Client: Which part of the target does the starting nanobody cover? The target is a 4'-phosphopantetheinyl transferase domain-containing protein from the Patescibacteria group, and its sequence is: MLGIDLVYLPEFEKKLKTFSLERIFLPHELSQNKSKESLVGIFAAKEAFFKAIGKKEDWLSVWIEKNKYGKPEIKTLLFDNKKIEVSISHAGEYVIAIVMIND
The binder is a 117-residue nanobody, and its starting sequence is: QVQLVESGGGLVQAGGSLRLSCAASGIDLGINAAAWYRQDPGKQRALVARISTDGTPGYDDSVKGRFTISRDNAKNTVHLQMNSLKPEDTAVYYCNAPDQWTGKLYWGQGTQVTVSS

Here is the predicted structure of the unmutated complex.
């Protein structure tokens, strides 16, 4: 399963005016990611994840951690025993995330 | 340290009810999502129900209308009310939740539910 999401930072900032951050991000995601650029990366990763599974689920059922080397990893309450890979890239005012899910 | 402890399993006849409880220590279930999983012998654990931080529930299609997930923040517990139980509901039930500080998922030890015909 594969998902990709491209996010325009000014459009994400407009969405923040209509949403509480706590509806999208877990407390540890907010405490560890202080910039709008890092938060939009997490948002794009969650969107890519929902595209990979083929359905929209609760934002807080999926979150991003960093491993001991700083590499992002996706965790979820929605399933166990699947391998999830994520990559996030920033360029100018755009963020792209790709998610791959394998058995 | 984080600990999740399930309770409330047992033997019940078809059509009966059970209430499972997941008590947490070391994490605050009031600010986390939580879920109930089931595991059949020789199979992977499968999602049964989940509850978001705002209290919005989600269910596997096989349990919709029969099971209700809820949270008691005062007792730092999550519950699964299981009504109209069927023999196919027989499994070990586990709760899980993330640590709000690290995002690491923790699992309870499981509680056996057995539904006789």
């Amino acid at each position: 399963m594969l998902g990709i999401d491209l996010v325009y930072l000014p459009e994400f900032e407009k969405k923040l005016k209509t949403f509480s951050l706590e509806r999208i991000f877990l407390p540890h995601e907010l405490s560890q990611n202080k910039s709008k650029e890092s938060l939009v990366g997490i948002f794009a990763a969650k969107e890519a994840f929902f595209k990979a599974i083929g359905k929209k689920e609760d934002w807080l059922s999926v979150w991003i951690e960093k491993n001991k080397y700083g590499k992002p990893e996706i965790k979820t309450l929605l399933f166990d025993n699947k391998k999830i890979e994520v990559s996030i890239s920033h360029a100018g005012e755009y963020v792209i995330a790709i998610v791959m899910i394998n058995d | 340290q984080v600990q999740l402890v399930e309770s409330g399993g047992g033997l019940v006849q078809a059509g009966g009810s059970l209430r499972l409880s997941c008590a947490a220590s070391g994490i605050d279930l009031g600010i986390n999502a939580a879920a109930w999983y089931r595991q059949d012998p020789g199979k992977q654990r499968a999602l049964v129900a989940r509850i978001s931080t705002d209290g919005t529930p989600g269910y596997d299609d096989s349990v919709k209308g029969r099971f209700t997930i809820s949270r008691d923040n005062a007792k730092n517990t999550v519950h699964l009310q299981m009504n109209s139980l069927k023999p196919e509901d027989t499994a070990v039930y586990y709760c899980n939740a993330p640590d709000q500080w690290t995002g690491k998922l923790y699992w309870g030890q499981g509680t056996q539910v057995t539904v006789s015909s």

Consultant: It covers a mostly greasy patch with acidic residues around it. The target's Leu60, Trp63, Leu77, Leu78 and Phe79 supply the nonpolar surface, and its Glu57 and Asp80 supply negative charge. The binder's CDR3 runs along the target's His28, Trp63 and Glu65, largely through backbone hydrogen bonds. Its framework residues Tyr37, Gln44, Arg45, Leu47 and Trp107 hold the stretch from Leu77 to Asn81, with Arg45 forming a salt bridge to Asp80. All of this, structures and binding changes alike, comes from a model that scores predicted interfaces, not from measurement.

Client: Take the starting design as the reference. Arg50, in CDR2, forms a salt bridge with the target's Glu57. Does Arg50 to Gly impair binding of this binder to the target?

Consultant: Yes, binding is predicted to be impaired, and the reference stays as it is. The variant gives no reliable pose, so no new contacts can be read. A likely reason is that glycine offers neither a charge for Glu57 nor a side chain to fill the space.

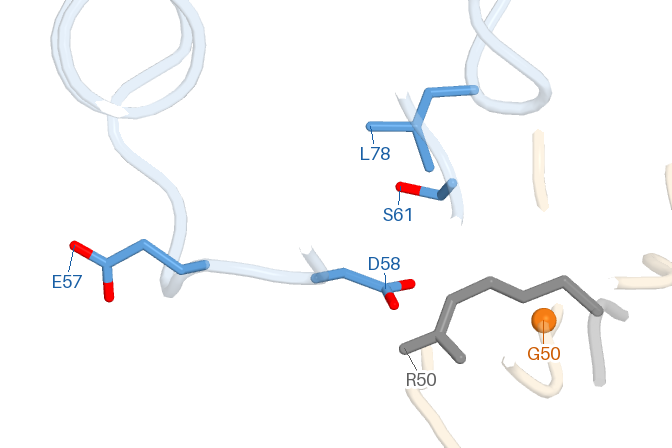
Arg50 to Gly on the binder, old side chain gray and new one orange, with the target's Glu57, Asp58, Ser61 and Leu78 in blue. Each close-up shows one of several predicted models, with close polar atoms joined by dashes; the text follows the consensus of the predictions, so the two can differ.

Client: The next variant pairs Ala33 to Pro in CDR1 with Gly103 to Asn in CDR3. Ala33 only grazes the target's Leu60 and Leu77, while Gly103 makes a backbone hydrogen bond to Trp63. After both mutations, how well does this binder bind?

Consultant: Probably less well than before, so the reference is unchanged. The model is not sure how this variant docks. Both new side chains are bulkier than the old ones, which may disturb a close fit, but the pair can't show which mutation matters.

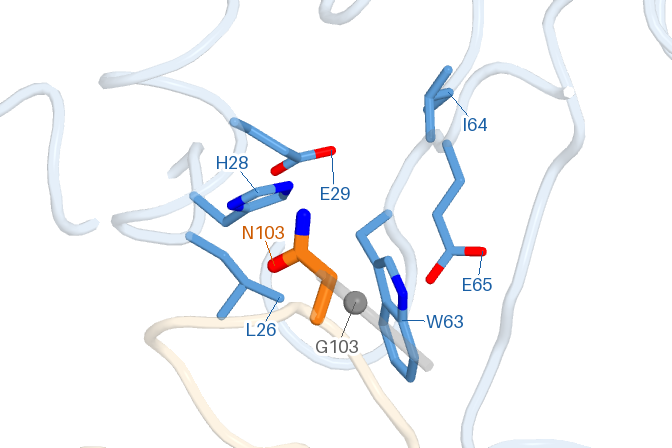
Gly103 to Asn on the binder, with the target's Leu26, His28, Glu29, Trp63, Ile64 and Glu65.

Client: Two CDR3 residues, Pro98 and Leu105, both pack against the target's Trp63. Is the variant with Pro98 to Gly and Leu105 to Ala predicted to be the better binder here?

Consultant: No, it is predicted to be worse, and the reference stands. Its placement on the target is uncertain. Both mutations strip nonpolar bulk from beside a large aromatic residue, which plausibly weakens the packing, though the two losses can't be told apart.

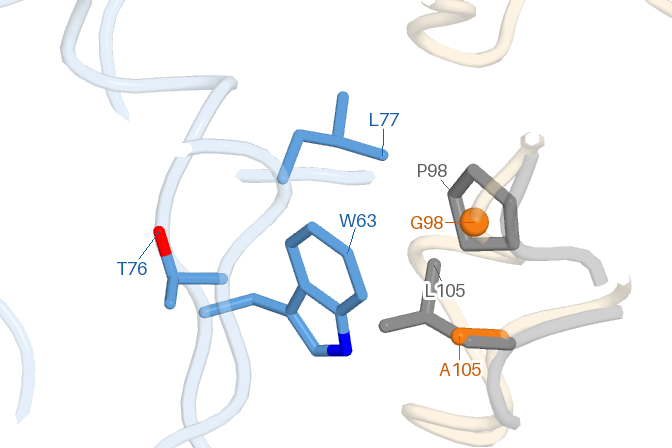
Pro98 to Gly and Leu105 to Ala, the variant laid onto the earlier design's pose, with the target's Trp63, Thr76 and Leu77.

Client: Now Gly103 by itself, with its backbone hydrogen bond to the target's Trp63. Would Gly103 to Pro make the binder better?

Consultant: Probably not; it is predicted to bind worse, and the reference is kept. No dependable pose emerges. Proline puts a rigid ring where glycine has no side chain, which may upset the backbone contact with Trp63.

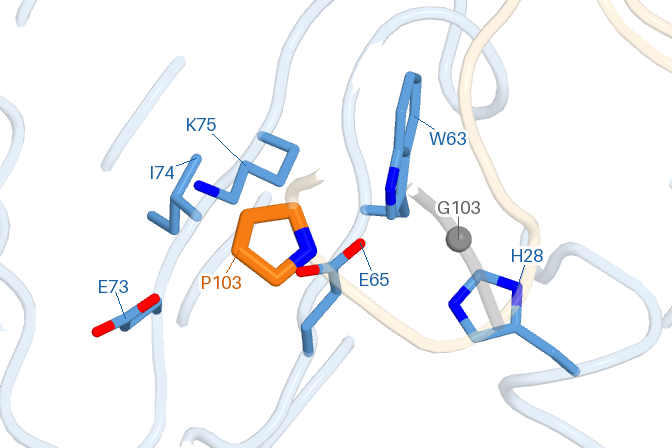
Gly103 to Pro, the variant laid onto the earlier design's pose, with the target's His28, Trp63, Glu65, Glu73, Ile74 and Lys75.

Client: Next, Pro98 to Leu together with Gln100 to Arg, both in CDR3. Pro98 packs on the target's Trp63, and Gln100 shares a backbone-to-backbone hydrogen bond with His28. Is the binding of the binder to the target lower or higher after the two mutations?

Consultant: Lower, by prediction, so the reference does not move. The variant's pose can't be trusted. Arginine brings extra length and a positive charge close to His28, which may fit poorly, but this pair doesn't separate that from the effect of Leu98.

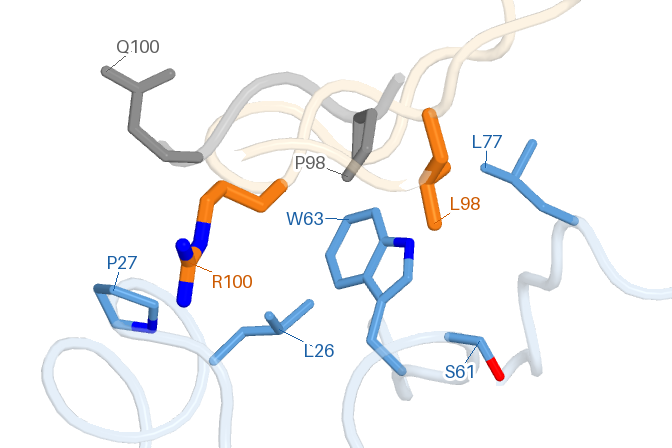
Pro98 to Leu and Gln100 to Arg on the binder, with the target's Leu26, Pro27, Ser61, Trp63 and Leu77.

Client: Thr102 lightly touches the target's His28 and Glu65, and its neighbour Gly103 holds Trp63 through its backbone. Does Thr102 to Asn with Gly103 to Lys impair binding of this binder to the target?

Consultant: Yes, binding is expected to suffer, and the reference remains. The model finds no arrangement it can stand behind. Lysine adds a long, charged side chain where there was none, a plausible source of trouble, but Asn102 could contribute too.

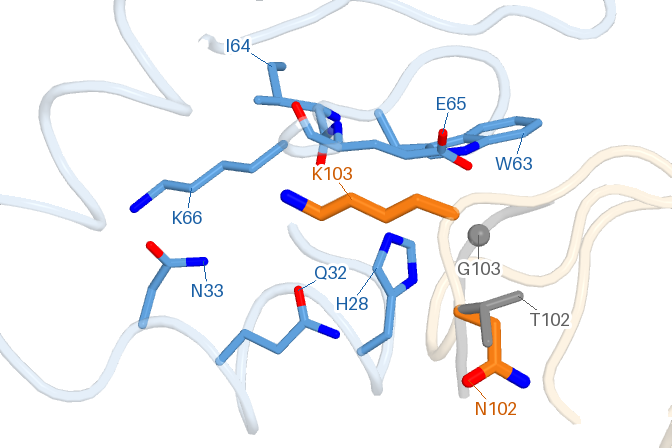
Thr102 to Asn and Gly103 to Lys, the variant laid onto the earlier design's pose, with the target's His28, Gln32, Asn33, Trp63, Ile64, Glu65 and Lys66.

Client: Back to CDR2, where Ser52 makes only slight contact with the target's Asp58. After Ser52 to Ile, how well does this binder bind?

Consultant: Probably better than before, by prediction, and this variant becomes the reference. Ile52 now packs on the target's Leu60. Ala33 also packs on Leu77, and Tyr37 on Asp80. The likely gain is a nonpolar side chain meeting a nonpolar neighbour.

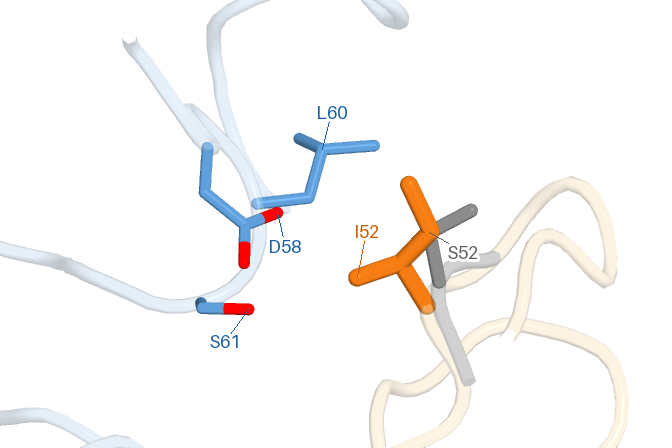
Ser52 to Ile on the binder, with the target's Asp58, Leu60 and Ser61.

Client: In this new reference, Arg50 forms a salt bridge with the target's Asp58 and a hydrogen bond to Ser61. Is the Arg50 to Leu variant predicted to be the better binder here?

Consultant: No, it is predicted to be far worse, so Arg50 stays in the reference. The variant has no convincing pose. Leucine can't replace the charge pairing with Asp58, which probably matters in this background.

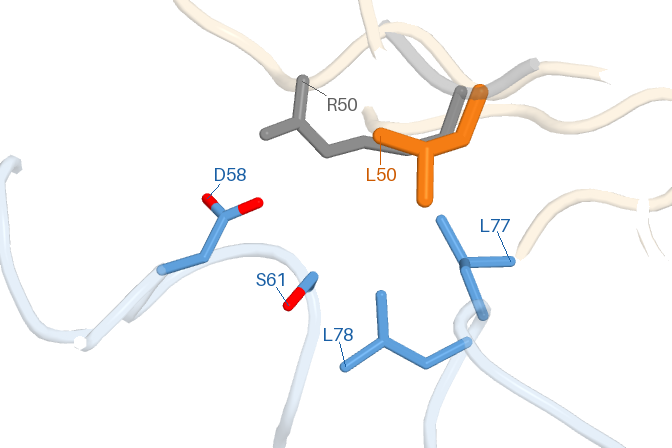
Arg50 to Leu on the binder, with the target's Asp58, Ser61, Leu77 and Leu78.

Client: Pro98 still packs on the target's Trp63. Would Pro98 to Leu, with Gln100 left alone, make the binder better?

Consultant: Probably, yes; the predicted gain is large, and this variant is the new reference. Leu98 packs on the target's Leu26, Trp63 and Leu77, so a nonpolar side chain now reaches more of the greasy patch, a likely source of the gain. Elsewhere, Arg45 adds a backbone hydrogen bond to Asn81, and Gln100 and Trp101 pack on Pro27. In exchange, Ala33, Ala35 and Tyr37 lose their packing on Leu77. The earlier Leu98 variant also carried Arg100, which puts suspicion on the arginine, but it lacked Ile52 as well.

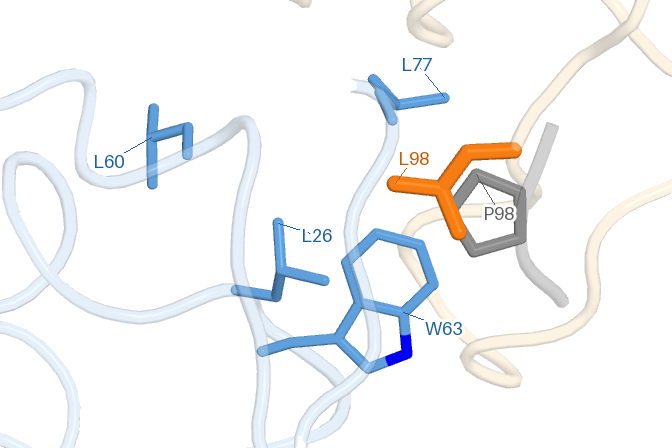
Pro98 to Leu on the binder, with the target's Leu26, Leu60, Trp63 and Leu77.

Client: With Leu98 in place, consider Arg50 to Leu plus Ile52 to Val. Arg50 has its salt bridge with the target's Asp58 and its hydrogen bond to Ser61, while Ile52 now only brushes Asp58 and Ser61. Is the binding of the binder to the target lower or higher after the pair?

Consultant: Higher, by prediction, and the reference now carries Leu50 and Val52. Leu50 sits lightly against the target's Leu77 and Leu78, and Val52 packs on Asp58. Leu98 gives up Leu77, and the binder's Asp54 ends up near Asp58, two like charges. These contacts don't explain the gain. Leu50 looked poor earlier, but beside Ile52 and Pro98, so its effect seems to depend on its neighbours.

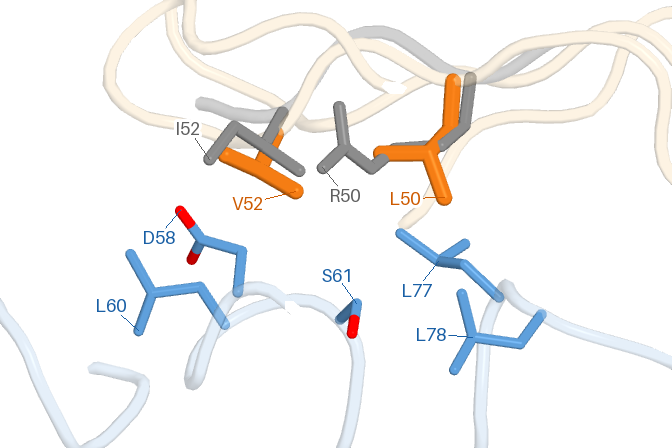
Arg50 to Leu and Ile52 to Val on the binder, with the target's Asp58, Leu60, Ser61, Leu77 and Leu78.

Client: In CDR1, Ala33 has only slight contact with the target's Leu77. Does Ala33 to Ser impair binding of this binder to the target?

Consultant: Yes, binding is predicted to be badly impaired, and Ala33 stays in the reference. The docking is left unresolved. Serine is a little more polar than alanine beside a leucine, but that seems too small a change to account for so large a drop, and the contacts don't explain it.

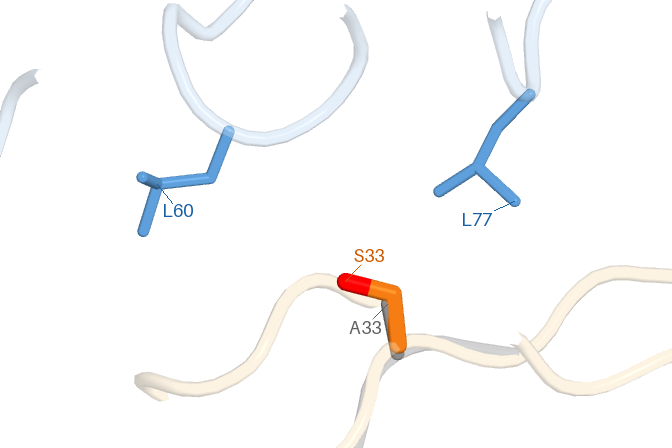
Ala33 to Ser, the variant laid onto the earlier design's pose, with the target's Leu60 and Leu77.

Client: What about Ala33 to Ser combined with Asp54 to Gly in CDR2? Ala33 still just touches the target's Leu77, and Asp54 lies near the like-charged Asp58. After both mutations, how well does this binder bind?

Consultant: Probably better than before, according to the model, and the double variant becomes the reference. Ser33 keeps the light touch on Leu77, and Gly54 has no lasting contact. Leu50 and Leu98 now both pack on Leu77. Removing a negative charge from beside Asp58 is a plausible help, but Asp54 to Gly is not tested alone, so the credit belongs to the pair.

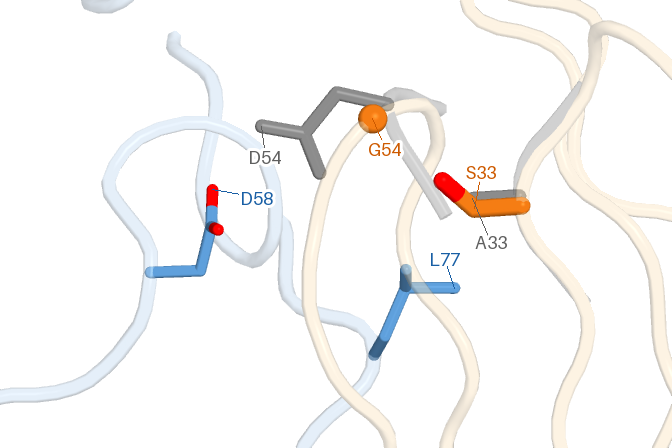
Ala33 to Ser and Asp54 to Gly on the binder, with the target's Asp58 and Leu77.

Client: Two more CDR3 mutations come together: Asn96 to Glu and Thr102 to Asn. Asn96 grazes the target's Leu77, and Thr102 makes a backbone hydrogen bond to His28. Is this variant predicted to be the better binder here?

Consultant: No, it is predicted to be far worse, and the reference holds. The model can't place the variant with confidence. Glutamate brings a negative charge next to nonpolar Leu77, an unpromising match, though Asn102 may share the blame.

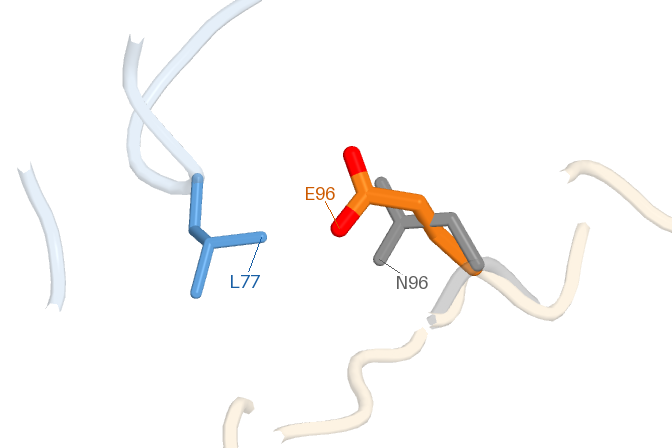
Asn96 to Glu, the variant laid onto the earlier design's pose, with the target's Leu77.

Client: Ser33 lightly touches the target's Leu77, and Leu105 lightly touches Thr76 and Leu77. Would Ser33 to Tyr with Leu105 to Phe make the binder better?

Consultant: Probably not; it looks far worse in the predictions, so the reference is retained. The binder shifts to a different pose, in which Tyr33 packs on Leu26 and Leu60, and Phe105 on Glu22, Leu26 and Pro27. Two bulky aromatic rings may simply not fit the original arrangement. New contacts alone clearly don't guarantee a better prediction.

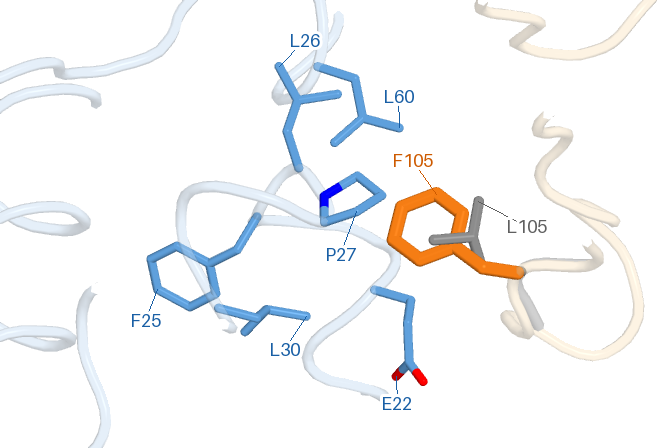
Leu105 to Phe, the old binder laid onto the new pose, with the target's Glu22, Phe25, Leu26, Pro27, Leu30 and Leu60.

Client: The same two positions again, now as Ser33 to Asn and Leu105 to Asn. In the reference, Ser33 brushes the target's Leu77, and Leu105 brushes Thr76 and Leu77. Is the binding of the binder to the target lower or higher after these mutations?

Consultant: Much lower, by prediction, and the reference is not replaced. No trustworthy pose results. Asn105 swaps a nonpolar side chain for a polar one near Leu77, which may cost packing, but Asn33 is changed at the same time.

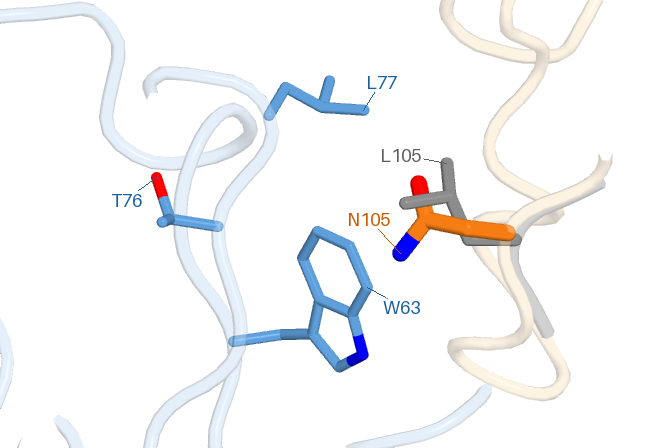
Leu105 to Asn, the variant laid onto the earlier design's pose, with the target's Trp63, Thr76 and Leu77.

Client: Val52 in CDR2 packs on the target's Asp58 and Leu60. Does Val52 to Ser impair binding of this binder to the target?

Consultant: Yes, the predicted loss is large, and Val52 stays. The variant's pose is too uncertain to read. Serine is smaller and more polar, so it probably gives up the nonpolar packing on Leu60, in line with the gain when Ser52 first became isoleucine.

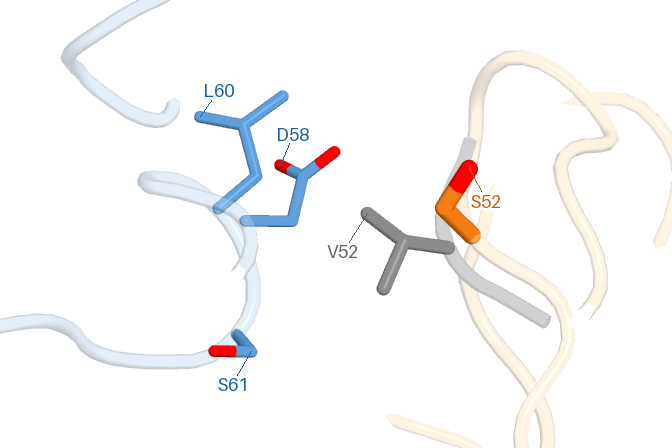
Val52 to Ser, the variant laid onto the earlier design's pose, with the target's Asp58, Leu60 and Ser61.

Client: Trp101 packs on the target's Pro27 and makes a backbone hydrogen bond to His28, and Gly103 has its backbone bond to Trp63. After Trp101 to Leu and Gly103 to Asp, how well does this binder bind?

Consultant: Probably much less well than before, so the reference stands. The pose changes: Leu101 has no steady contact, while Asp103 packs on and hydrogen-bonds to the target's Ser20 and forms a salt bridge with Arg23. The new charge may draw the loop towards Arg23 and away from its former site, though the loss of Trp101 could matter as much.

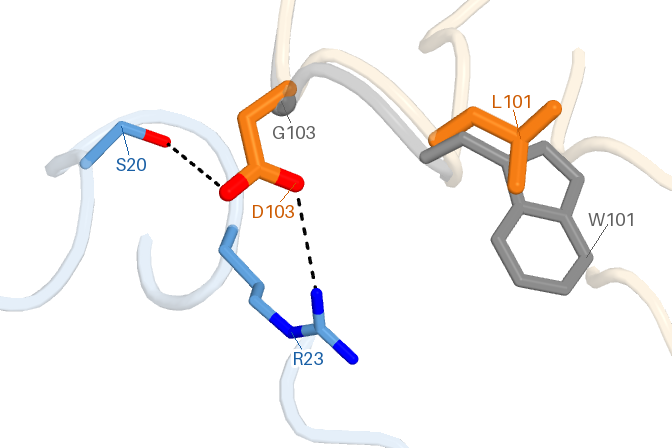
Trp101 to Leu and Gly103 to Asp, the old binder laid onto the new pose, with the target's Ser20 and Arg23.

Client: Consider Gly103 to Asn as a single mutation, with the same backbone hydrogen bond to the target's Trp63 at stake. Is this variant predicted to be the better binder here?

Consultant: No, it is predicted to be far worse, and Gly103 remains in the reference. The model reaches no firm pose. As with proline, the likely problem is added bulk at a position where glycine has no side chain.

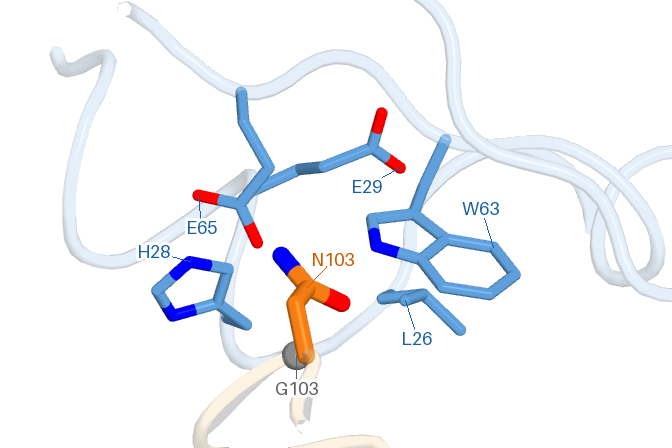
Gly103 to Asn, the variant laid onto the earlier design's pose, with the target's Leu26, His28, Glu29, Trp63 and Glu65.

Client: Asn96 touches the target's Leu77 only slightly, whereas Leu98 packs on Leu26, Trp63 and Leu77. Would Asn96 to Gly with Leu98 to Ala make the binder better?

Consultant: Probably not; it is predicted to be far worse, and the reference is unchanged. Ala98 still packs on Trp63 and Leu77 but no longer on Leu26, and Gly96 has no steady contact. Gln44, Val52 and Leu105 gain contacts, but Tyr37 loses its hydrogen bond to the backbone of Phe79 and its packing on Phe79 and Asp80. The smaller alanine probably fills the greasy patch less well, though Gly96 may contribute.

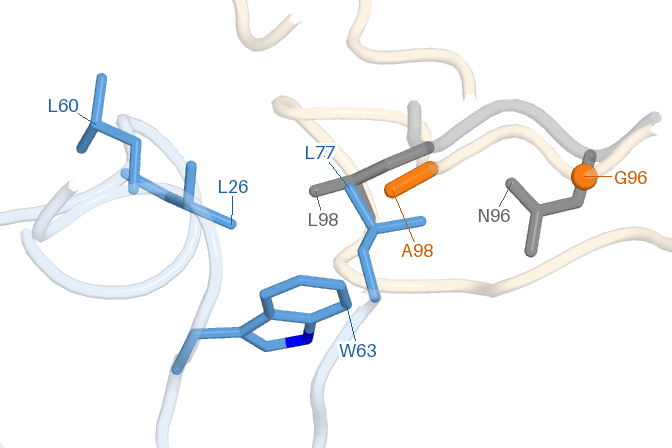
Asn96 to Gly and Leu98 to Ala on the binder, with the target's Leu26, Leu60, Trp63 and Leu77.

Client: Which design is best overall?

Consultant: The reference carrying Ser33, Leu50, Val52, Gly54 and Leu98. It is predicted to bind far better than the starting nanobody, with a confident modelled interface, though whether it binds in reality is unknown. Its sequence is: QVQLVESGGGLVQAGGSLRLSCAASGIDLGINSAAWYRQDPGKQRALVALIVTGGTPGYDDSVKGRFTISRDNAKNTVHLQMNSLKPEDTAVYYCNALDQWTGKLYWGQGTQVTVSS

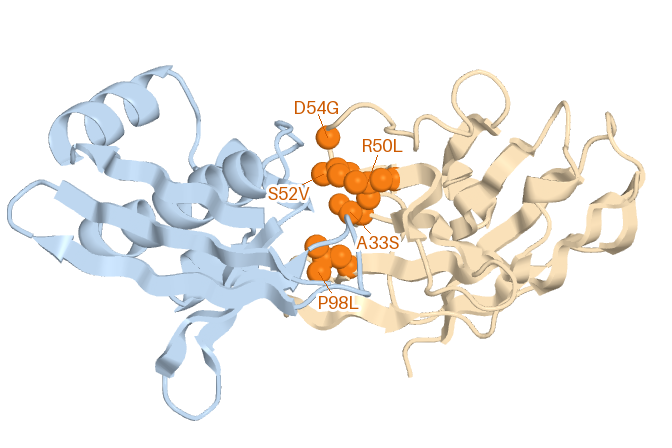
The whole final complex, target pale blue and binder pale orange, with the side chains that differ from the start shown as orange spheres.

Client: So what does this target want from a binder?

Consultant: The predictions favor nonpolar side chains over the greasy patch. Position 98 is the clearest case: leucine, reaching the target's Leu26, Trp63 and Leu77, is preferred to proline, and the variants with glycine or alanine there do worse, though each carries a second mutation. Position 52 wants valine or isoleucine near Leu60, not serine. Position 50 depends on context: arginine can pair with the acidic Glu57 or Asp58, while leucine is favored only alongside Leu98 and Val52.

Position 103 should stay glycine. Asparagine and proline each fail there alone, and lysine and aspartate fail in pairs, so side chains are best kept away from the backbone bond to Trp63. Nearby, Gln100, Trp101 and Thr102 line the target's Pro27 and His28, and no variant changing them does well, though none changes them singly. Leu105 is similar: alanine, phenylalanine and asparagine all appear in losing pairs.

In CDR1, position 33 is sensitive. Serine is favored only together with Gly54, and proline, tyrosine and asparagine all sit in losing pairs. Avoiding a negative charge beside Asp58 is sensible but not proven by any single mutation. The framework contacts, with Arg45 on Asp80, Tyr37 on Phe79 and Leu47 on Leu78, are never mutated here, so keeping them is a cautious choice, not a tested one.